Target, ribosomal protein S20 from an unclassified Microvirus (possibly a single domain): MRNNIKKTKLNSVNKQKITIFVSQKQKQMIQNNNINHKKLIRAKQLVTQVYKQIIQLQLKGLPTNNTLLTKLNNALRLETHYQKYSLIPKY

Starting antibody Fv, heavy and light chains: VH: EVQLVESGGGLVQPGGSLRLSCAASGYTSSEGRMNWVRQAPGKGLEWMGWIPLGGGTAIYADSVKGRFTFSLDTSKSTAYLQMNSLRAEDTAVYYCARLGKHPVLAYWGQGTLVTVSS VL: DIQMTQSPSSLSASVGDRVTITCKASQNIRFFLAWYQQKPGKAPKALIYSASNLHSGVPYRFSGSGSGTDFTLTISSLQPEDFATYYCQQNLTDLLTFGQGTKVEIK

Structure prediction before any mutation:
Amino acid sequence: MRNNIKKTKLNSVNKQKITIFVSQKQKQMIQNNNINHKKLIRAKQLVTQVYKQIIQLQLKGLPTNNTLLTKLNNALRLETHYQKYSLIPKY
Amino acid sequence: EVQLVESGGGLVQPGGSLRLSCAASGYTSSEGRMNWVRQAPGKGLEWMGWIPLGGGTAIYADSVKGRFTFSLDTSKSTAYLQMNSLRAEDTAVYYCARLGKHPVLAYWGQGTLVTVSS
Amino acid sequence: DIQMTQSPSSLSASVGDRVTITCKASQNIRFFLAWYQQKPGKAPKALIYSASNLHSGVPYRFSGSGSGTDFTLTISSLQPEDFATYYCQQNLTDLLTFGQGTKVEIK
């Protein structure tokens, strides 16, 4: 991350506070990305688990119940959500 | 190796009835689904429903629900499709099909033609 | 309930061409998508299961891709025996649905 405050310009406590605030914002964004990435991995695992359960029912000739379809739909929504919000920021 | 053979197709008048058979031979499990799929001349595949081979309630597509009934005779390894109140638009080749090891219809019969015409 | 729409309805191609066929689902079906090949007067043959896995005995020139709602069947180098109609099919629910088919014809 490029520091937007140069040493040769204004050296005040206000410039130091702005730099600290920007660094805190950057740390929060990185932590949010990491949390979202871990949640994405868990959502993908849940989709895979429910997918395998549905396939087993099909192979055994059993109906797919609404609870499994609801679990799948919810897992897919979570995967889509965290896929969107798990990108690493350029900054 | 599983083989499926449909039979019982033919010419029938509108309003009539017809029963199709799907005989399974080779090694077959008592688990799984027997699907029925039809194809009108020059048209695409239409899934009609399935019956659980281990027993239970059949599932029907809306287009055939109420008029068509699936059943099994496990002693003969044979599934049946009873068609009632037949219409011209039921003219099609009728297939039975089932899954293999994977979620895809791997085993199909050769099909049997049903023609509904005056 | 889940509608499957294929594009194009038909295409003309020459031996050796790369052919792509698309299939769109009306709902997110993740990977619950199969592809079939059918020649005139014959039953369909399984090609692809779970969107991208080749069925046993299917040549490697066939491949499937996609997830969710958008899927593609690709034939990398069309052979004379590949002129056929291709169908996609969803199997997420207990109510299976086929696409309307894509006819691949010789140019």

The site combined helical residues with a loop, G61 to T64. The heavy chain mainly met target Q58 to P63, while the light chain covered a largely hydrophobic surface, including Y51, I54, I55, L69 and L76, and reached the loop too. Antibody numbering is sequential along each chain. No experiments stand behind these structures and outcomes; all are predictions.

## Mutant 1

Heavy-chain H102G and light-chain D94N replaced a histidine that grazed target L59 and an aspartate that contacted target P63 and T64. Following these replacements, the modelled complex was about equally stable, and the starting design remained the incumbent. N94 lost one hydrogen bond to T64 but kept the one to its backbone, suggesting the charge was dispensable.

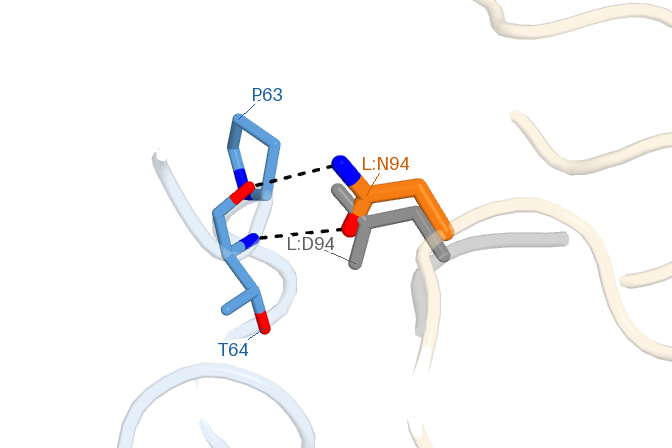
Light-chain D94N beside target P63 and T64, with the old side chain gray, the new orange and the target blue. The close-ups each come from a single predicted structure, whose polar contacts are dashed; the text counts only contacts that most of the models share.

## Mutant 2

Heavy-chain R33T and W50Y came together. R33 had lain against target Q58 and G61 and hydrogen-bonded to the L62 backbone; W50 had rested on target P63. Introducing both gave no real shift in predicted binding. T33 kept only G61 and Y50 had no consistent contact, losses that left the result unexplained.

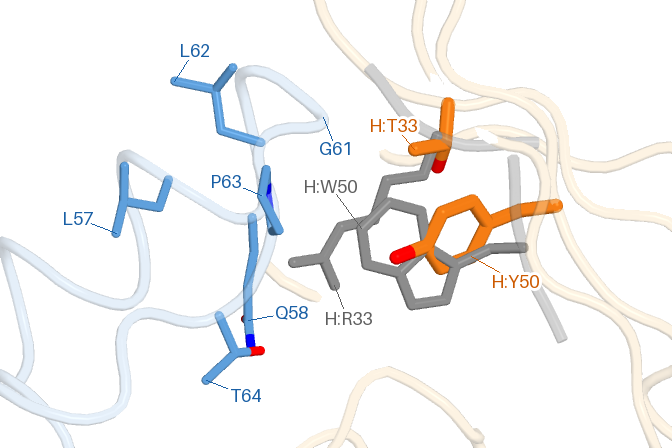
Heavy-chain R33T and W50Y near target Q58, G61, L62 and P63.

## Mutant 3

Heavy-chain G32P replaced a glycine whose backbone hydrogen-bonded to that of target K60. This mutant was expected to bind far less tightly than the incumbent, and no reliable complex emerged. Proline lacks an amide hydrogen and restricts the backbone, either of which could have broken that pairing.

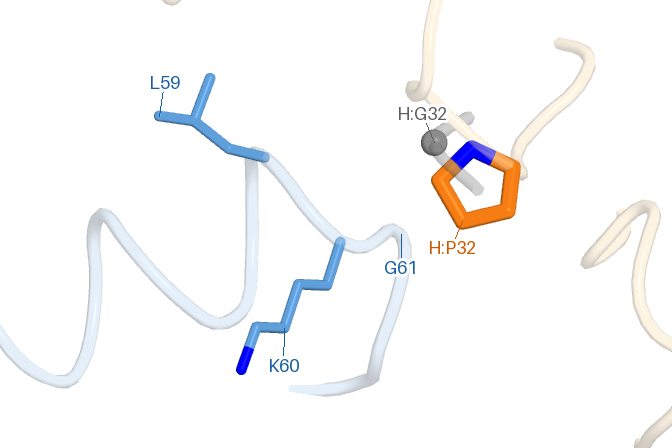
Heavy-chain G32P beside target L59, K60 and G61.

## Mutant 4

Heavy-chain G32L and H102F put larger hydrophobic residues at the contacts with target K60 and L59. Binding dropped steeply, per the model, leaving no trustworthy pose. H102F may have contributed, but both replacements of G32 fitted the idea that this close backbone approach left no room for a side chain.

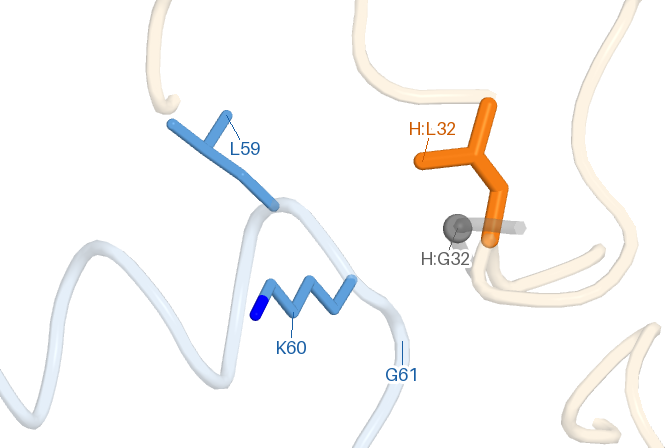
Heavy-chain G32L beside target L59, K60 and G61.

## Mutant 5

Light-chain F31L, at a residue that brushed target Y51, was paired with light-chain D94N, at the contact with target P63 and T64. Incorporating them boosted predicted affinity, and this mutant became the incumbent. L31 sat against Y51 and hydrogen-bonded to it through the binder backbone, while N94 behaved as in mutant 1. The smaller leucine may have allowed a closer approach, though it was never tested alone.

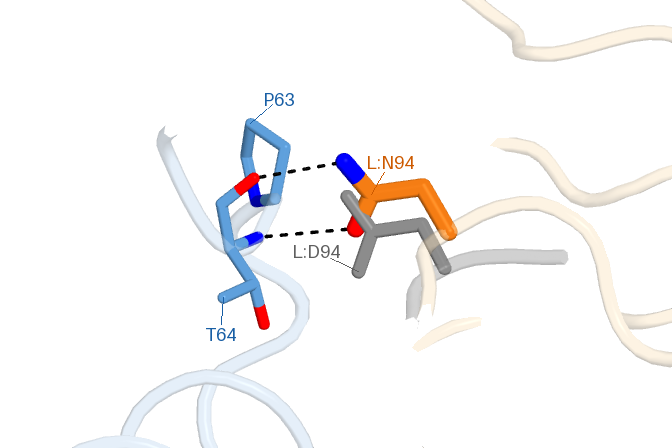
Light-chain D94N beside target P63 and T64.

## Mutant 6

Heavy-chain R33F replaced the arginine that spanned target Q58, G61 and L62. The incumbent was predicted to be by far the better binder, and the mutant could not be placed with confidence. Since threonine had been tolerated in mutant 2, the rigid ring's bulk was a likelier cause than the lost hydrogen bond.

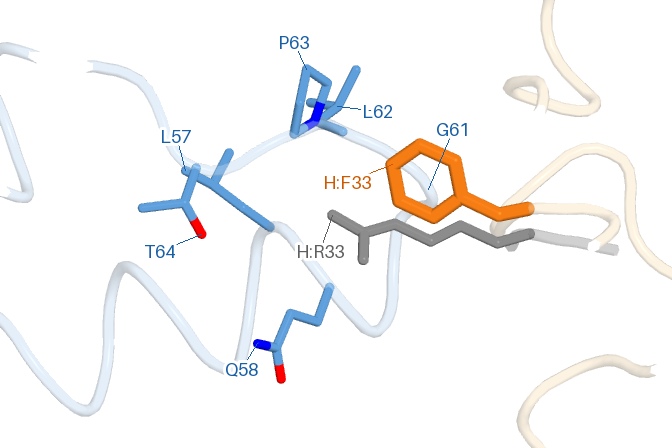
Heavy-chain R33F near target Q58, G61 and L62.

## Mutant 7

Heavy-chain L99G removed a side chain lying on target Q58 and L59, and light-chain L31K altered the contact with target Y51. The computed complex was about as stable as the incumbent's. G99 lost its contacts and K31 only skimmed Y51. New contacts may have compensated: heavy-chain G32 paired with the target L59 backbone, and light-chain R30 and L92 reached target V47 and L72, respectively.

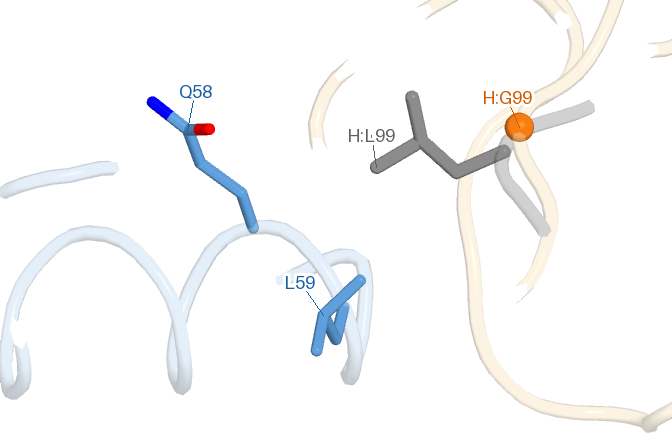
Heavy-chain L99G beside target Q58 and L59.

## Mutant 8

Heavy-chain E31M and light-chain F32I changed a glutamate against target K60 and a ring covering target Y51, I54 and I55. The pair brought a decline in predicted binding. M31 still met K60, but I32 missed I54, and light-chain L92 left target L69. Despite gains elsewhere, thinner hydrophobic packing or the loss of a negative charge near K60 could have been responsible.

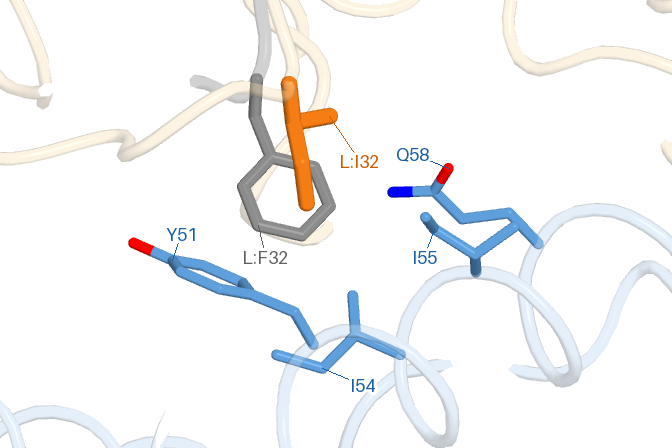
Light-chain F32I against target Y51, I54 and I55.

## Mutant 9

Heavy-chain L99F and light-chain N94T altered the contacts with target Q58 and L59 and with target P63 and T64, respectively. This mutant was predicted to bind much less tightly than the incumbent and had no dependable pose. The ring may have crowded the helix, or threonine may have been too short to bond to T64.

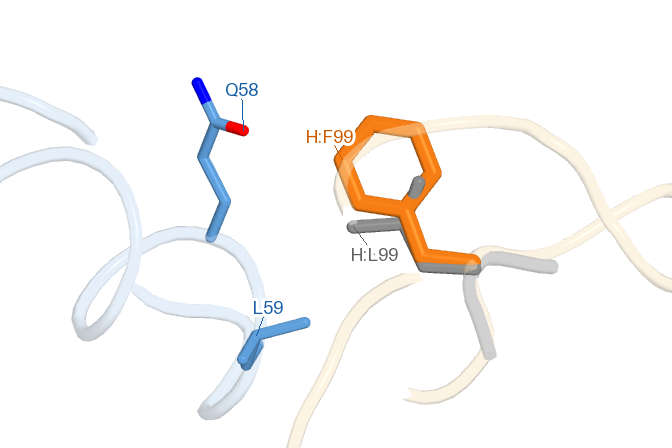
Heavy-chain L99F near target Q58 and L59, with the mutant laid onto the earlier design's pose.

## Mutant 10

Heavy-chain L99M alone replaced the leucine on target Q58 and L59. Modelled binding held roughly steady, and the incumbent stayed. M99 kept both contacts, and heavy-chain G32 gained a backbone hydrogen bond with target L59. Flexible methionine apparently filled much the same space as leucine.

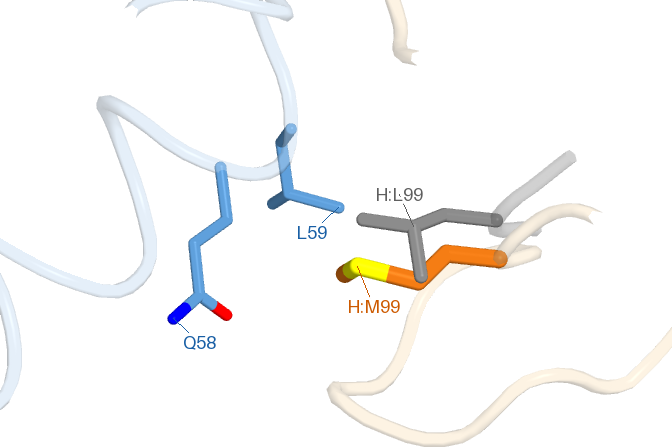
Heavy-chain L99M against target Q58 and L59.

## Mutant 11

Heavy-chain R33S and H102V shortened the residue spanning target Q58, G61 and L62 and the one grazing target L59. Incorporating them reduced predicted affinity. V102 remained marginal and S33 hardly reached G61, although heavy-chain W50 gained contact with target G61 and L62. Serine perhaps gave up packing that threonine had retained, but the accompanying replacements differed.

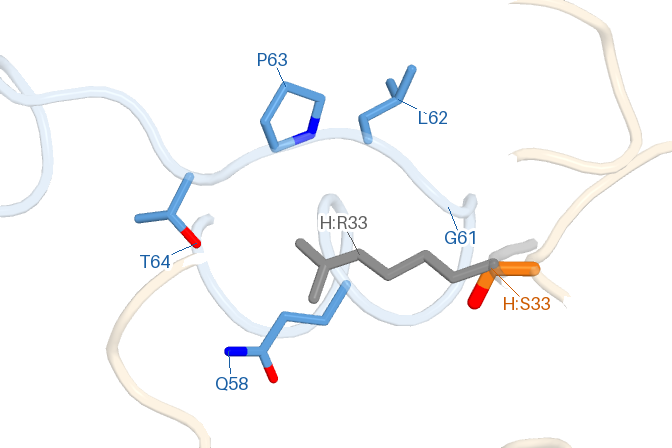
Heavy-chain R33S near target Q58, G61 and L62.

## Mutant 12

Heavy-chain H102M, at the edge of target L59, accompanied light-chain F32E, at the ring on target Y51, I54 and I55. The incumbent was computed to be much the better binder, and no credible complex was found. Burying a carboxylate against hydrophobic residues is costly, making F32E the likelier cause, though it was not isolated.

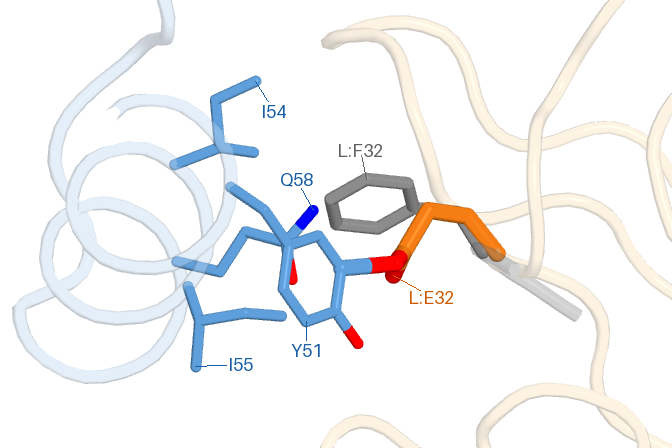
Light-chain F32E near target Y51, I54 and I55.

## Mutant 13

Heavy-chain P103S and light-chain L92N put polar residues where nonpolar ones had met target I55 and L69, respectively. Following these replacements, the modelled complex was far less stable. S103 kept I55 and added a hydrogen bond to target Q58, but N92 only brushed target L69 and L72. Lost leucine packing or a loosened heavy-chain loop probably outweighed the new bond.

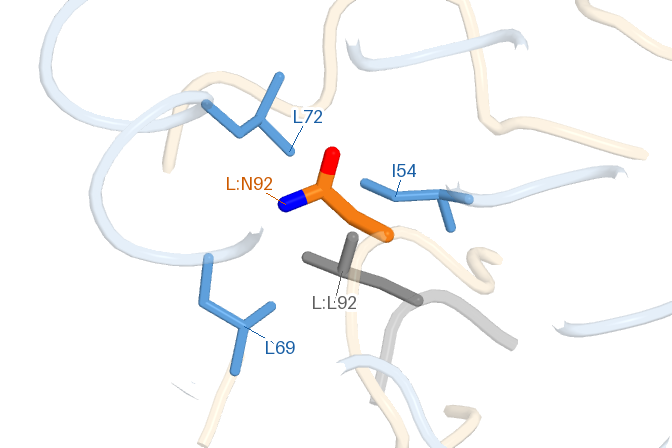
Light-chain L92N near target L69 and L72.

## Mutant 14

Heavy-chain P52N and L99I replaced a proline just touching target G61 and the leucine on target Q58 and L59. Introducing them left predicted binding essentially unchanged. I99 kept both contacts, and N52 hydrogen-bonded to the target backbone at K60 and G61. Such bonds may only have repaid the cost of displacing water.

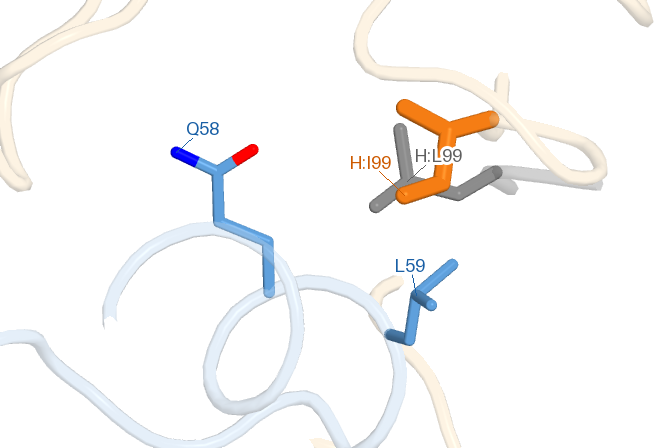
Heavy-chain L99I against target Q58 and L59.

## Mutant 15

Light-chain R30F replaced an arginine that lay on target Y51 and L76; its starting salt bridge to target E79 was absent in the incumbent. This mutant was expected to bind more tightly and became the new incumbent. F30 kept both contacts and added target L72 and N73. An aromatic ring evidently suited this mostly nonpolar surface better than a charged chain.

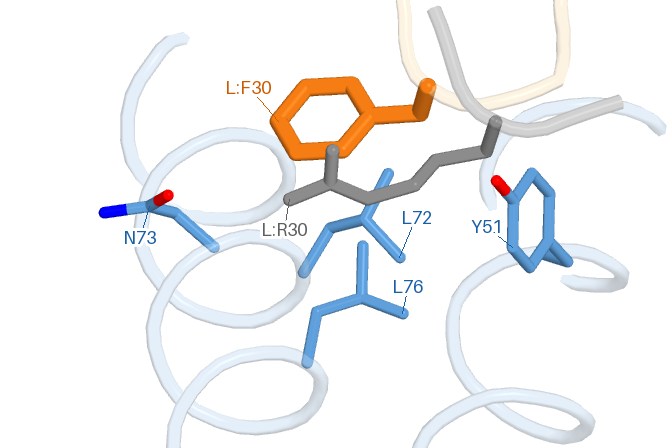
Light-chain R30F against target Y51, L72, N73 and L76.

## Mutant 16

Light-chain F30Y added a hydroxyl to the ring on target Y51, L72, N73 and L76, and light-chain L96Y enlarged a residue with no consistent target contact. Binding rose, per the model, and both replacements were kept. Y30 lay on target V47, Y51 and L76, while Y96 just reached target Q58. These contacts did not reveal which replacement helped.

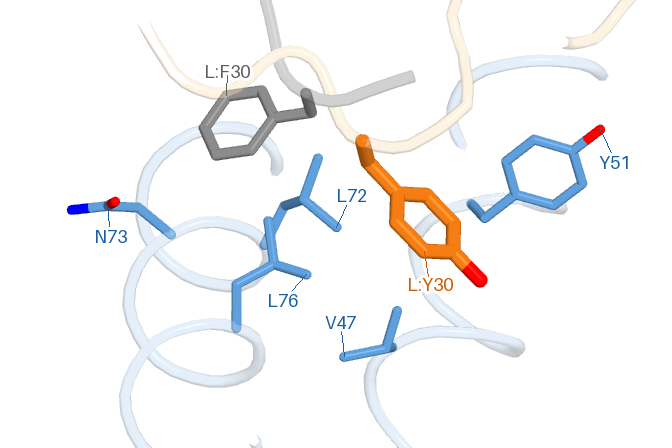
Light-chain F30Y among target V47, Y51, L72, N73 and L76.

## The resulting design

Mutant 16 was the best overall, with a confidently modelled interface and far better predicted binding than the start. It carried light-chain R30Y, F31L, D94N and L96Y, with the heavy chain unchanged.

Final sequences: VH: EVQLVESGGGLVQPGGSLRLSCAASGYTSSEGRMNWVRQAPGKGLEWMGWIPLGGGTAIYADSVKGRFTFSLDTSKSTAYLQMNSLRAEDTAVYYCARLGKHPVLAYWGQGTLVTVSS VL: DIQMTQSPSSLSASVGDRVTITCKASQNIYLFLAWYQQKPGKAPKALIYSASNLHSGVPYRFSGSGSGTDFTLTISSLQPEDFATYYCQQNLTNLYTFGQGTKVEIK

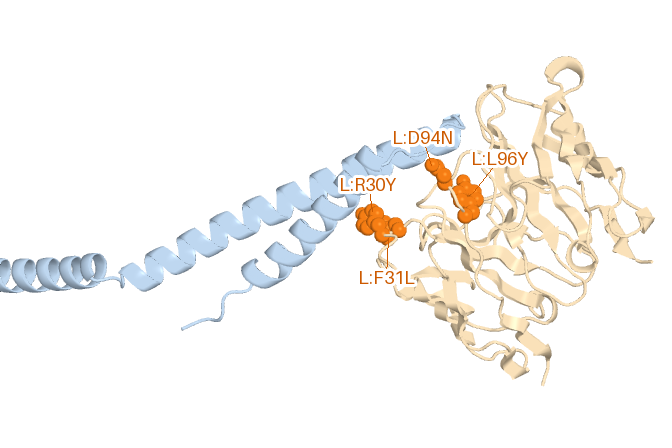
The whole final complex, target pale blue and binder pale orange, with side chains that differ from the start as orange spheres.

## What the target wanted

On the helical surface, the predictions favored an aromatic residue at light-chain 30 against target Y51 and L76, light-chain F32 over target Y51, I54 and I55, and light-chain L92 on target L69. Heavy-chain P103, on target I55, also appeared worth keeping. Around the loop, they favored heavy-chain G32 for backbone pairing with target K60, heavy-chain R33 along target Q58 to L62, and asparagine or aspartate at light-chain 94 to hydrogen-bond with target T64. Heavy-chain 99 accepted leucine, methionine, isoleucine or even glycine.

The clearest things to avoid were proline at heavy-chain 32 and phenylalanine at heavy-chain 33. Paired replacements also argued against leucine at heavy-chain 32, a ring at heavy-chain 99, and polar or charged residues at light-chain 32 and 92. Extra hydrogen bonds did not reliably improve predicted binding, whereas the one isolated gain came from covering more of the hydrophobic helical surface.